Interviewer: A phenylalanine stands out on a loop of our target, the bacterial transcription elongation factor GreA.

Target sequence: MASKETILTAEGLRKLKEELAQRKGEIREEIVERLKEARAQGDLSENSEYDQAKEDQGKNEGRILELEQMIKTATIIDDSASKAAGIVSLGSTVLLKDVETGDEETYTIVGTTEADPFENRISNESPVGAAILGCKVHDVVVTKTPVGELSYEIVEIK

Starting minibinder: NLYYRLRIKAQELEDEFEKAKKKGDEKEIEKIKYKGQKFLAKYPSKELEELIKEMQEVLLELKEQQ

Here is the predicted structure of the unmutated complex.
């Protein structure tokens, strides 16, 4: 495959840029301050606050690199027609209702390389993502897992 | 990196599961299993699949003791 391609709406790109700015600015600075404060406490070999801050630093810097790559390779798609028609497409942000529990959660359908459980981005190749693509608002889909089936209703396409 | 984010979620579920298992809290294990199953349907992971299978085995054992 050619270079990785990130498929986004204009709003999706804006959100990634906002996250990148936060992580390169305030978040990075906060982590540096936590490291400085932890070092001031003395013995680093038994300092859980230092260990946690180091872990957060690694996670933040790794995420920054991922965001920079996604933005660099972004292809912008227009989801206005599918949103107006109530049809789930790649790039859609959808409100899904767990039919059994009634719990609702919002997810954005992205390519596999952009999937992120911390940002509620699900791959179009995941069981849920694949099942809801092309479906309409109010459709109920069944997804299969190794340990059972789950049912979701598409409540809204945002 | 998606692998590392999945590892974090798996560890959270495993920690919850171990606490519920020590108490023999069947209802809590059922909730944790369902939570993991929903996550697996969105973010496939062999590690999470195996963890959920372990939860199912423990649930069967607890039910046999009743």
């Amino acid at each position: 495959m050619a270079s990785k391609e990130t498929i986004l709406t204009a709003e999706g790109l804006r959100k990634l840029k906002e996250e990148l700015a936060q992580r390169k600015g305030e978040i990075r600075e906060e982590i540096v301050e936590r490291l400085k404060e932890a070092r001031a406490q003395g013995d680093l070999s038994e300092n859980s606050e230092y260990d946690q801050a180091k872990e957060d630093q690694g996670k933040n810097e790794g995420r920054i690199l991922e965001l920079e790559q996604m933005i660099k390779t972004a292809t912008i798609i227009d989801d206005s027609a599918s949103k107006a028609a109530g049809i789930v497409s790649l790039g859609s942000t959808v409100l899904l209702k767990d039919v059994e529990t009634g719990d609702e959660e919002t997810y954005t359908i992205v390519g596999t390389t952009e999937a992120d459980p911390f940002e509620n981005r699900i791959s179009n190749e995941s069981p849920v993502g694949a099942a809801i693509l092309g479906c309409k608002v109010h459709d109920v889909v069944v997804t299969k897992t190794p340990v059972g089936e789950l049912s979701y209703e598409i409540v809204e396409i945002k | 990196n998606l692998y590392y984010r999945l590892r974090i979620k798996a560890q959270e579920l495993e920690d919850e599961f171990e606490k519920a298992k020590k108490k023999g809290d069947e209802k809590e294990i059922e909730k944790i299993k369902y939570k993991g199953q929903k996550f697996l349907a969105k973010y496939p992971s062999k590690e999470l699949e195996e963890l959920i299978k372990e939860m199912q085995e423990v649930l069967l054992e607890l039910k046999e003791q009743q």

How do they meet?

Designer: That phenylalanine, F118, and neighbouring P117 face the binder's first helix, while the second and third helices reach the target loop around V147. Every structure and outcome here is a computed prediction, untested by experiment. Each candidate is compared with the parent sequence, the best design so far.

Interviewer: What do the binder mutations Y34->I and Y43->F do?

Designer: They give a predicted loss. On helix 2, Y34 hydrogen-bonds to target D98 and touches E100, T101 and L150; isoleucine makes no lasting contact. At loop position 43, phenylalanine keeps the packing but lacks the hydroxyl that bonds to the target backbone at D116 and R121. Either could be responsible.

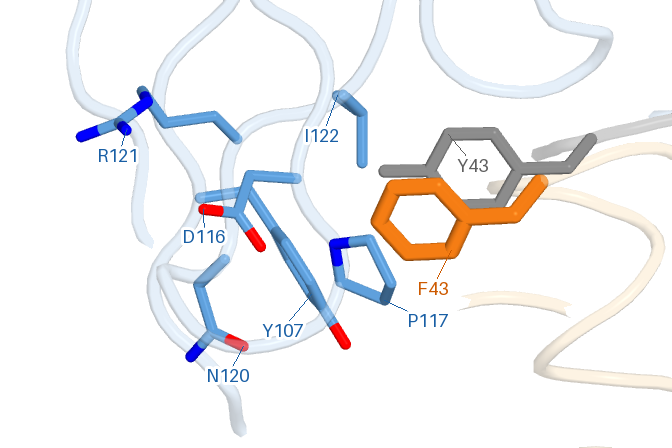
Y43->F near target D116, P117, R121 and I122, with the old side chain gray, the new one orange and target residues blue. Here and below, any dashes link polar atoms that lie close in one sampled model; the text counts only contacts that most of the models share.

Interviewer: And Q37->V with L40->K, both on helix 2?

Designer: A large predicted loss. Q37 rests on target V147 and L40 grazes P146, but the candidate cannot be reliably placed. Lysine may suit that nonpolar patch poorly, and valine may weaken the helix.

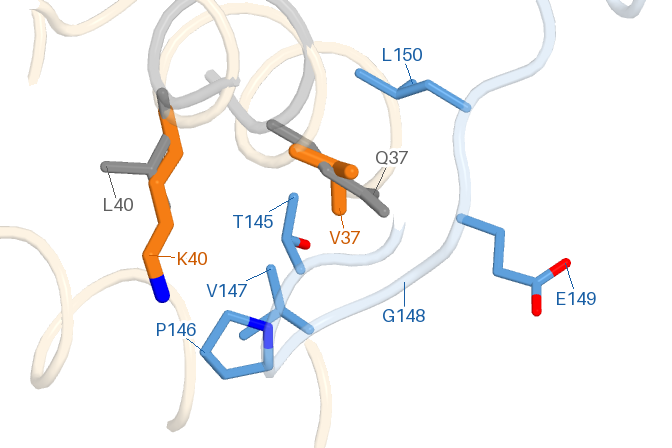
Q37->V and L40->K beside target P146 and V147.

Interviewer: What about K42->I with Y43->Q?

Designer: The predicted loss is large, and the binder shifts. Isoleucine, ending helix 2, still meets target Y107, I122 and V128 but drops the hydrogen bond to Y152. Glutamine touches only target P117, giving up tyrosine's backbone bonds, which plausibly help position the binder.

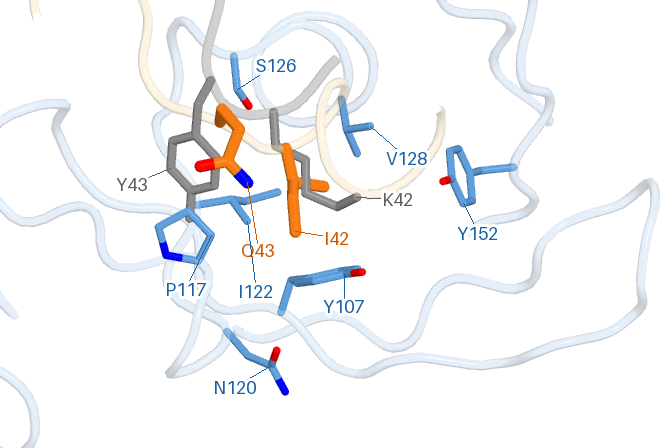
K42->I and Y43->Q with target Y107, P117, I122 and Y152.

Interviewer: On helix 3, how do E49->F and K53->I fare?

Designer: Essentially unchanged. Phenylalanine adds target V147 to the existing P146 contact, while isoleucine mostly withdraws from V147, so the effects may cancel. The parent sequence stays.

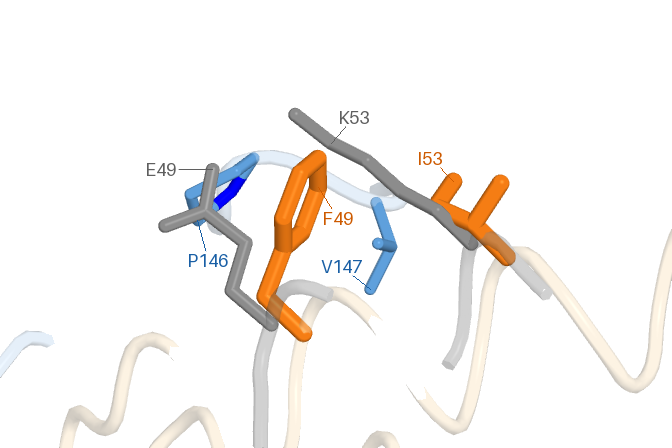
E49->F and K53->I beside target P146 and V147.

Interviewer: R5->Y together with P44->Y?

Designer: That brings a large predicted loss, with no dependable binding arrangement. On helix 1, R5 forms salt bridges with target E66 and D116, while the binder's loop residue P44 lies against target P127. Losing the charge or proline's rigidity could matter, as could fitting in the rings.

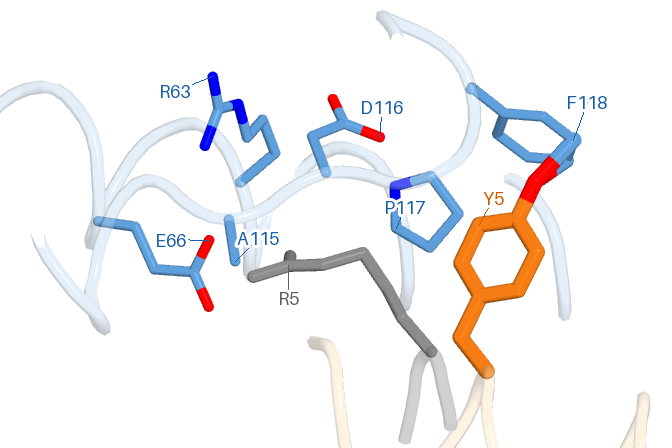
R5->Y near target E66, D116 and F118.

Interviewer: What happens with K9->R and L40->P?

Designer: A large predicted loss, leaving the binder's position uncertain. K9, on helix 1, leans on target F118, and arginine preserves its charge. Proline is the likelier culprit, since it could distort helix 2 opposite target P146.

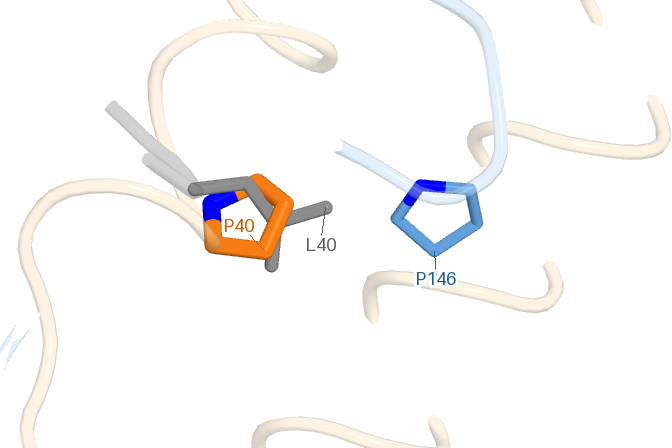
L40->P beside target P146.

Interviewer: And I8->M with Q37->M?

Designer: No real change. On helix 1, methionine meets target F118 as isoleucine does. M37 reaches target G148 as well as V147, while binder N1 and R5 lose their bonds to target E66. Neither mutation is kept.

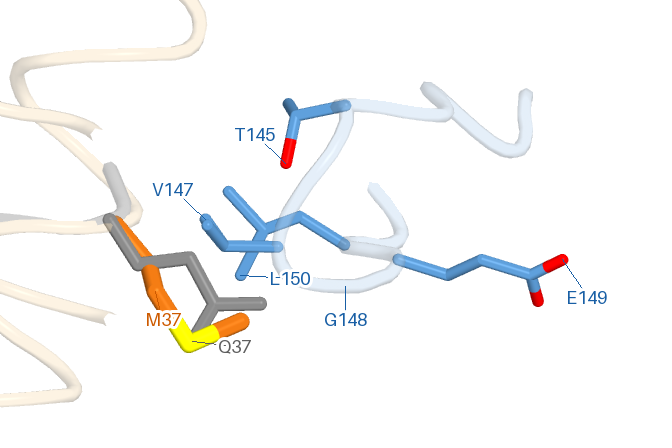
Q37->M near target V147 and G148.

Interviewer: How about L2->K with A41->K?

Designer: The pair produces a large predicted loss and no trustworthy placement. L2, on helix 1, covers target A115 and P117. The backbone of A41, on helix 2, hydrogen-bonds to that of target V128. Such a close approach may leave no room for lysine, though charge at position 2 could also hurt.

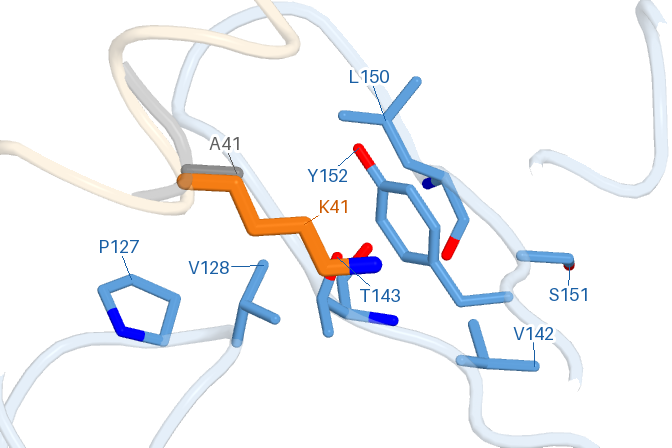
A41->K laid onto the parent sequence's pose, near target P127, V128 and Y152.

Interviewer: What comes of R5->Q and K42->R?

Designer: The prediction stays about level. Glutamine keeps target P117 and F118, shedding both the salt bridges and a possible repulsion from target R63. Arginine retains lysine's packing and hydrogen-bonds to target Y107 instead of Y152. The R5 salt bridges therefore look dispensable.

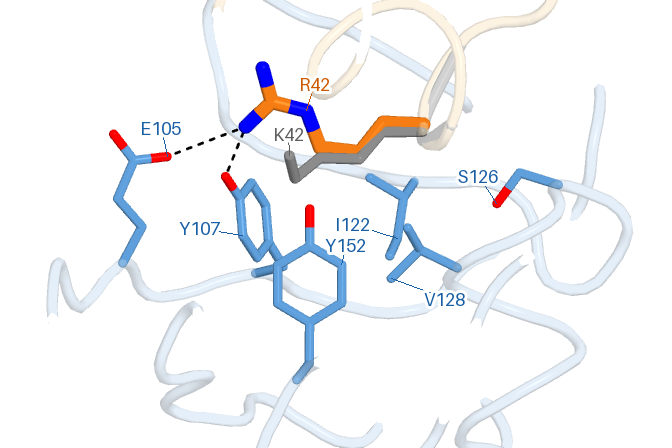
K42->R among target Y107, I122, V128 and Y152.

Interviewer: I8->W with I52->V?

Designer: Neither gain nor loss. Tryptophan still lies against target F118, and valine on helix 3 still meets target V147, so both positions seem to tolerate different nonpolar sizes.

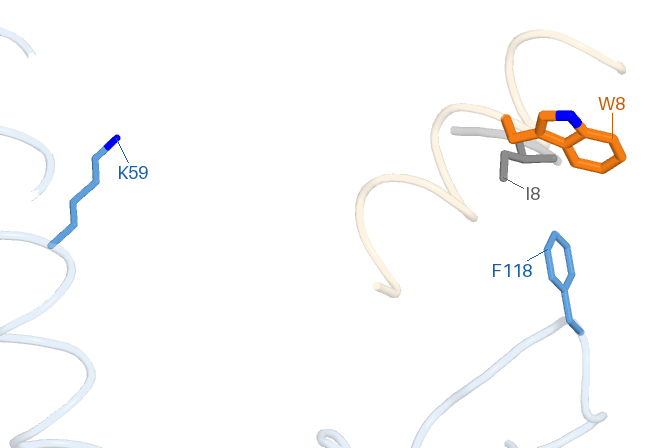
I8->W near target K59 and F118.

Interviewer: What about Q37->N with L40->E?

Designer: A large loss is predicted, without a reliable complex. Asparagine may be too short for target V147, and glutamate would put charge near P146. Their effects can't be separated.

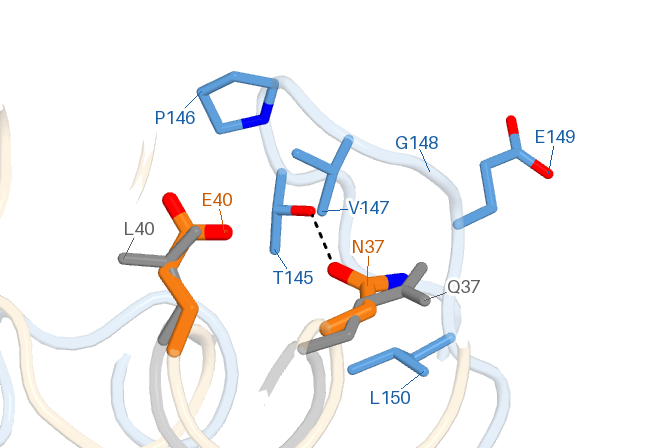
Q37->N and L40->E beside target P146 and V147.

Interviewer: And L6->V with Q37->M?

Designer: A predicted gain, making this the parent sequence. Methionine again spans target V147 and G148, plausibly suiting that nonpolar loop better than glutamine. Position 6, on helix 1, only skims target P117 before and after. Since Q37->M gives no gain alongside I8->M, the accompanying mutation seems to matter, but the contacts don't explain how.

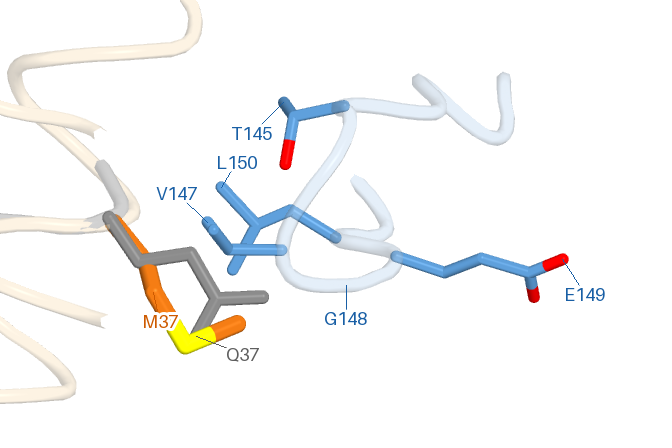
Q37->M with target T145, V147, G148 and L150.

Interviewer: From there, what do K33->Q and L40->W do?

Designer: They bring a predicted gain, and both join the parent sequence. On helix 2, position 33 goes from no persistent contact to touching target V147. Where leucine now only brushes target T145 and V147, tryptophan lies against P127, T145 and P146. Aromatic rings pair well with prolines, which may help, though glutamine could share the credit. The gain comes despite binder Y43 losing its bond to target D116.

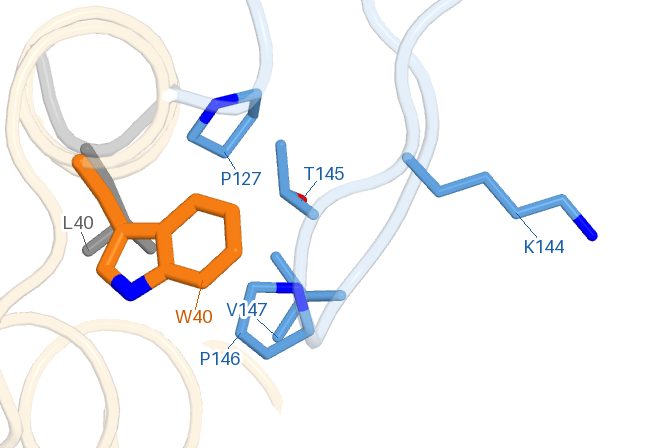
L40->W beside target P127, T145 and P146.

Interviewer: How do K42->L and K53->L compare?

Designer: About even, so they aren't adopted. K42 now hydrogen-bonds to target N120 and the P117 backbone; leucine forfeits those bonds, keeps Y107 and I122, and adds V128, perhaps compensating. L53 holds target P146 but releases V147.

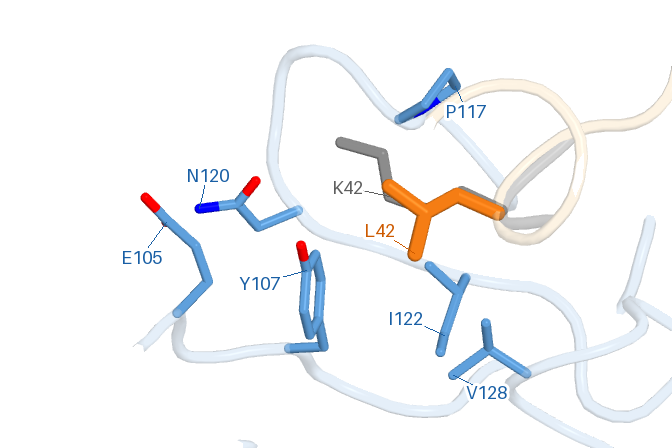
K42->L among target Y107, N120, I122 and V128.

Interviewer: R5->N with Y34->R?

Designer: Little changes in the prediction. Asparagine keeps target F118, adds P117 and hydrogen-bonds to D116. Arginine trades tyrosine's hydrogen bond and its contact with target L150 for salt bridges to D98 and E100. That acidic patch apparently accepts either partner.

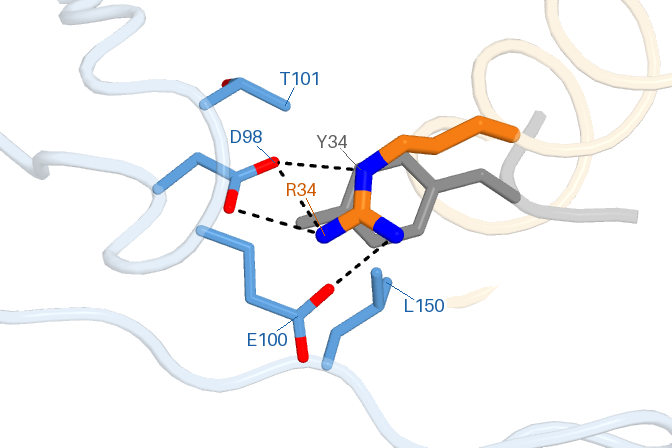
Y34->R near target D98, E100, T101 and L150.

Interviewer: And E49->A with K53->L?

Designer: No appreciable difference. Alanine scarcely reaches target P146, where glutamate rests, while leucine keeps lysine's contacts with P146 and V147. Neither charge appears essential.

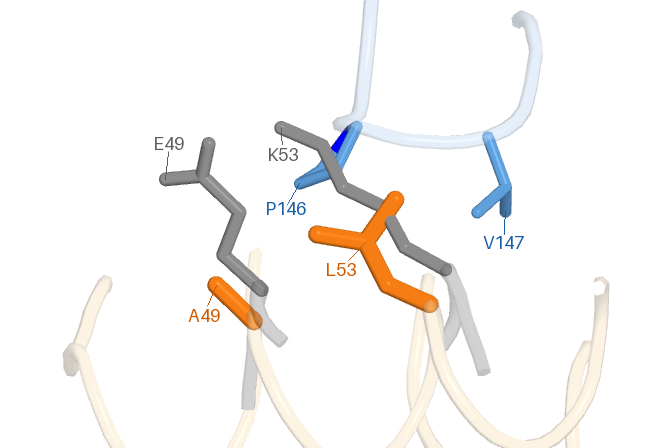
E49->A and K53->L beside target P146 and V147.

Interviewer: Which design comes out best overall?

Designer: The one carrying L6->V, K33->Q, Q37->M and L40->W, a large predicted gain over the start, with a confidently modelled interface.

Final sequence: NLYYRVRIKAQELEDEFEKAKKKGDEKEIEKIQYKGMKFWAKYPSKELEELIKEMQEVLLELKEQQ

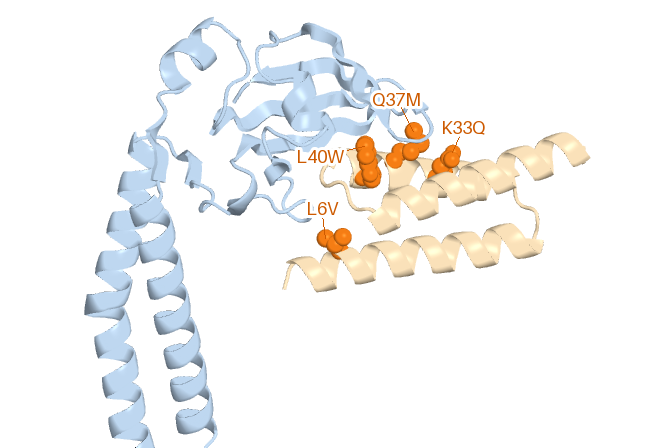
The whole final complex, with the target pale blue, the binder pale orange and side chains differing from the start as orange spheres.

Interviewer: So what does this target want from a binder?

Designer: The predictions favor nonpolar coverage of its loops. Binder M37 and W40 supply a flexible chain and a broad ring across target P127, T145 through G148, and L150, supported by binder Q33 and helix 3. Binder L2, V6 and F39, along with R5 and K9, gather around target F118.

They also favor a polar partner for target D98 at binder position 34, either tyrosine or arginine, and keeping small A41 against the backbone of target V128. Binder position 42 seems to need packing against target Y107 and I122 more than charge, while tyrosine remains the best-supported choice at 43. Binder positions 8, 49 and 53 look tolerant.

The predictions disfavor charge or proline at binder position 40, shorter side chains at 37, lysine at 2 or 41, and tyrosine at 5 or 44. Each warning comes from paired mutations, so individual blame remains an inference.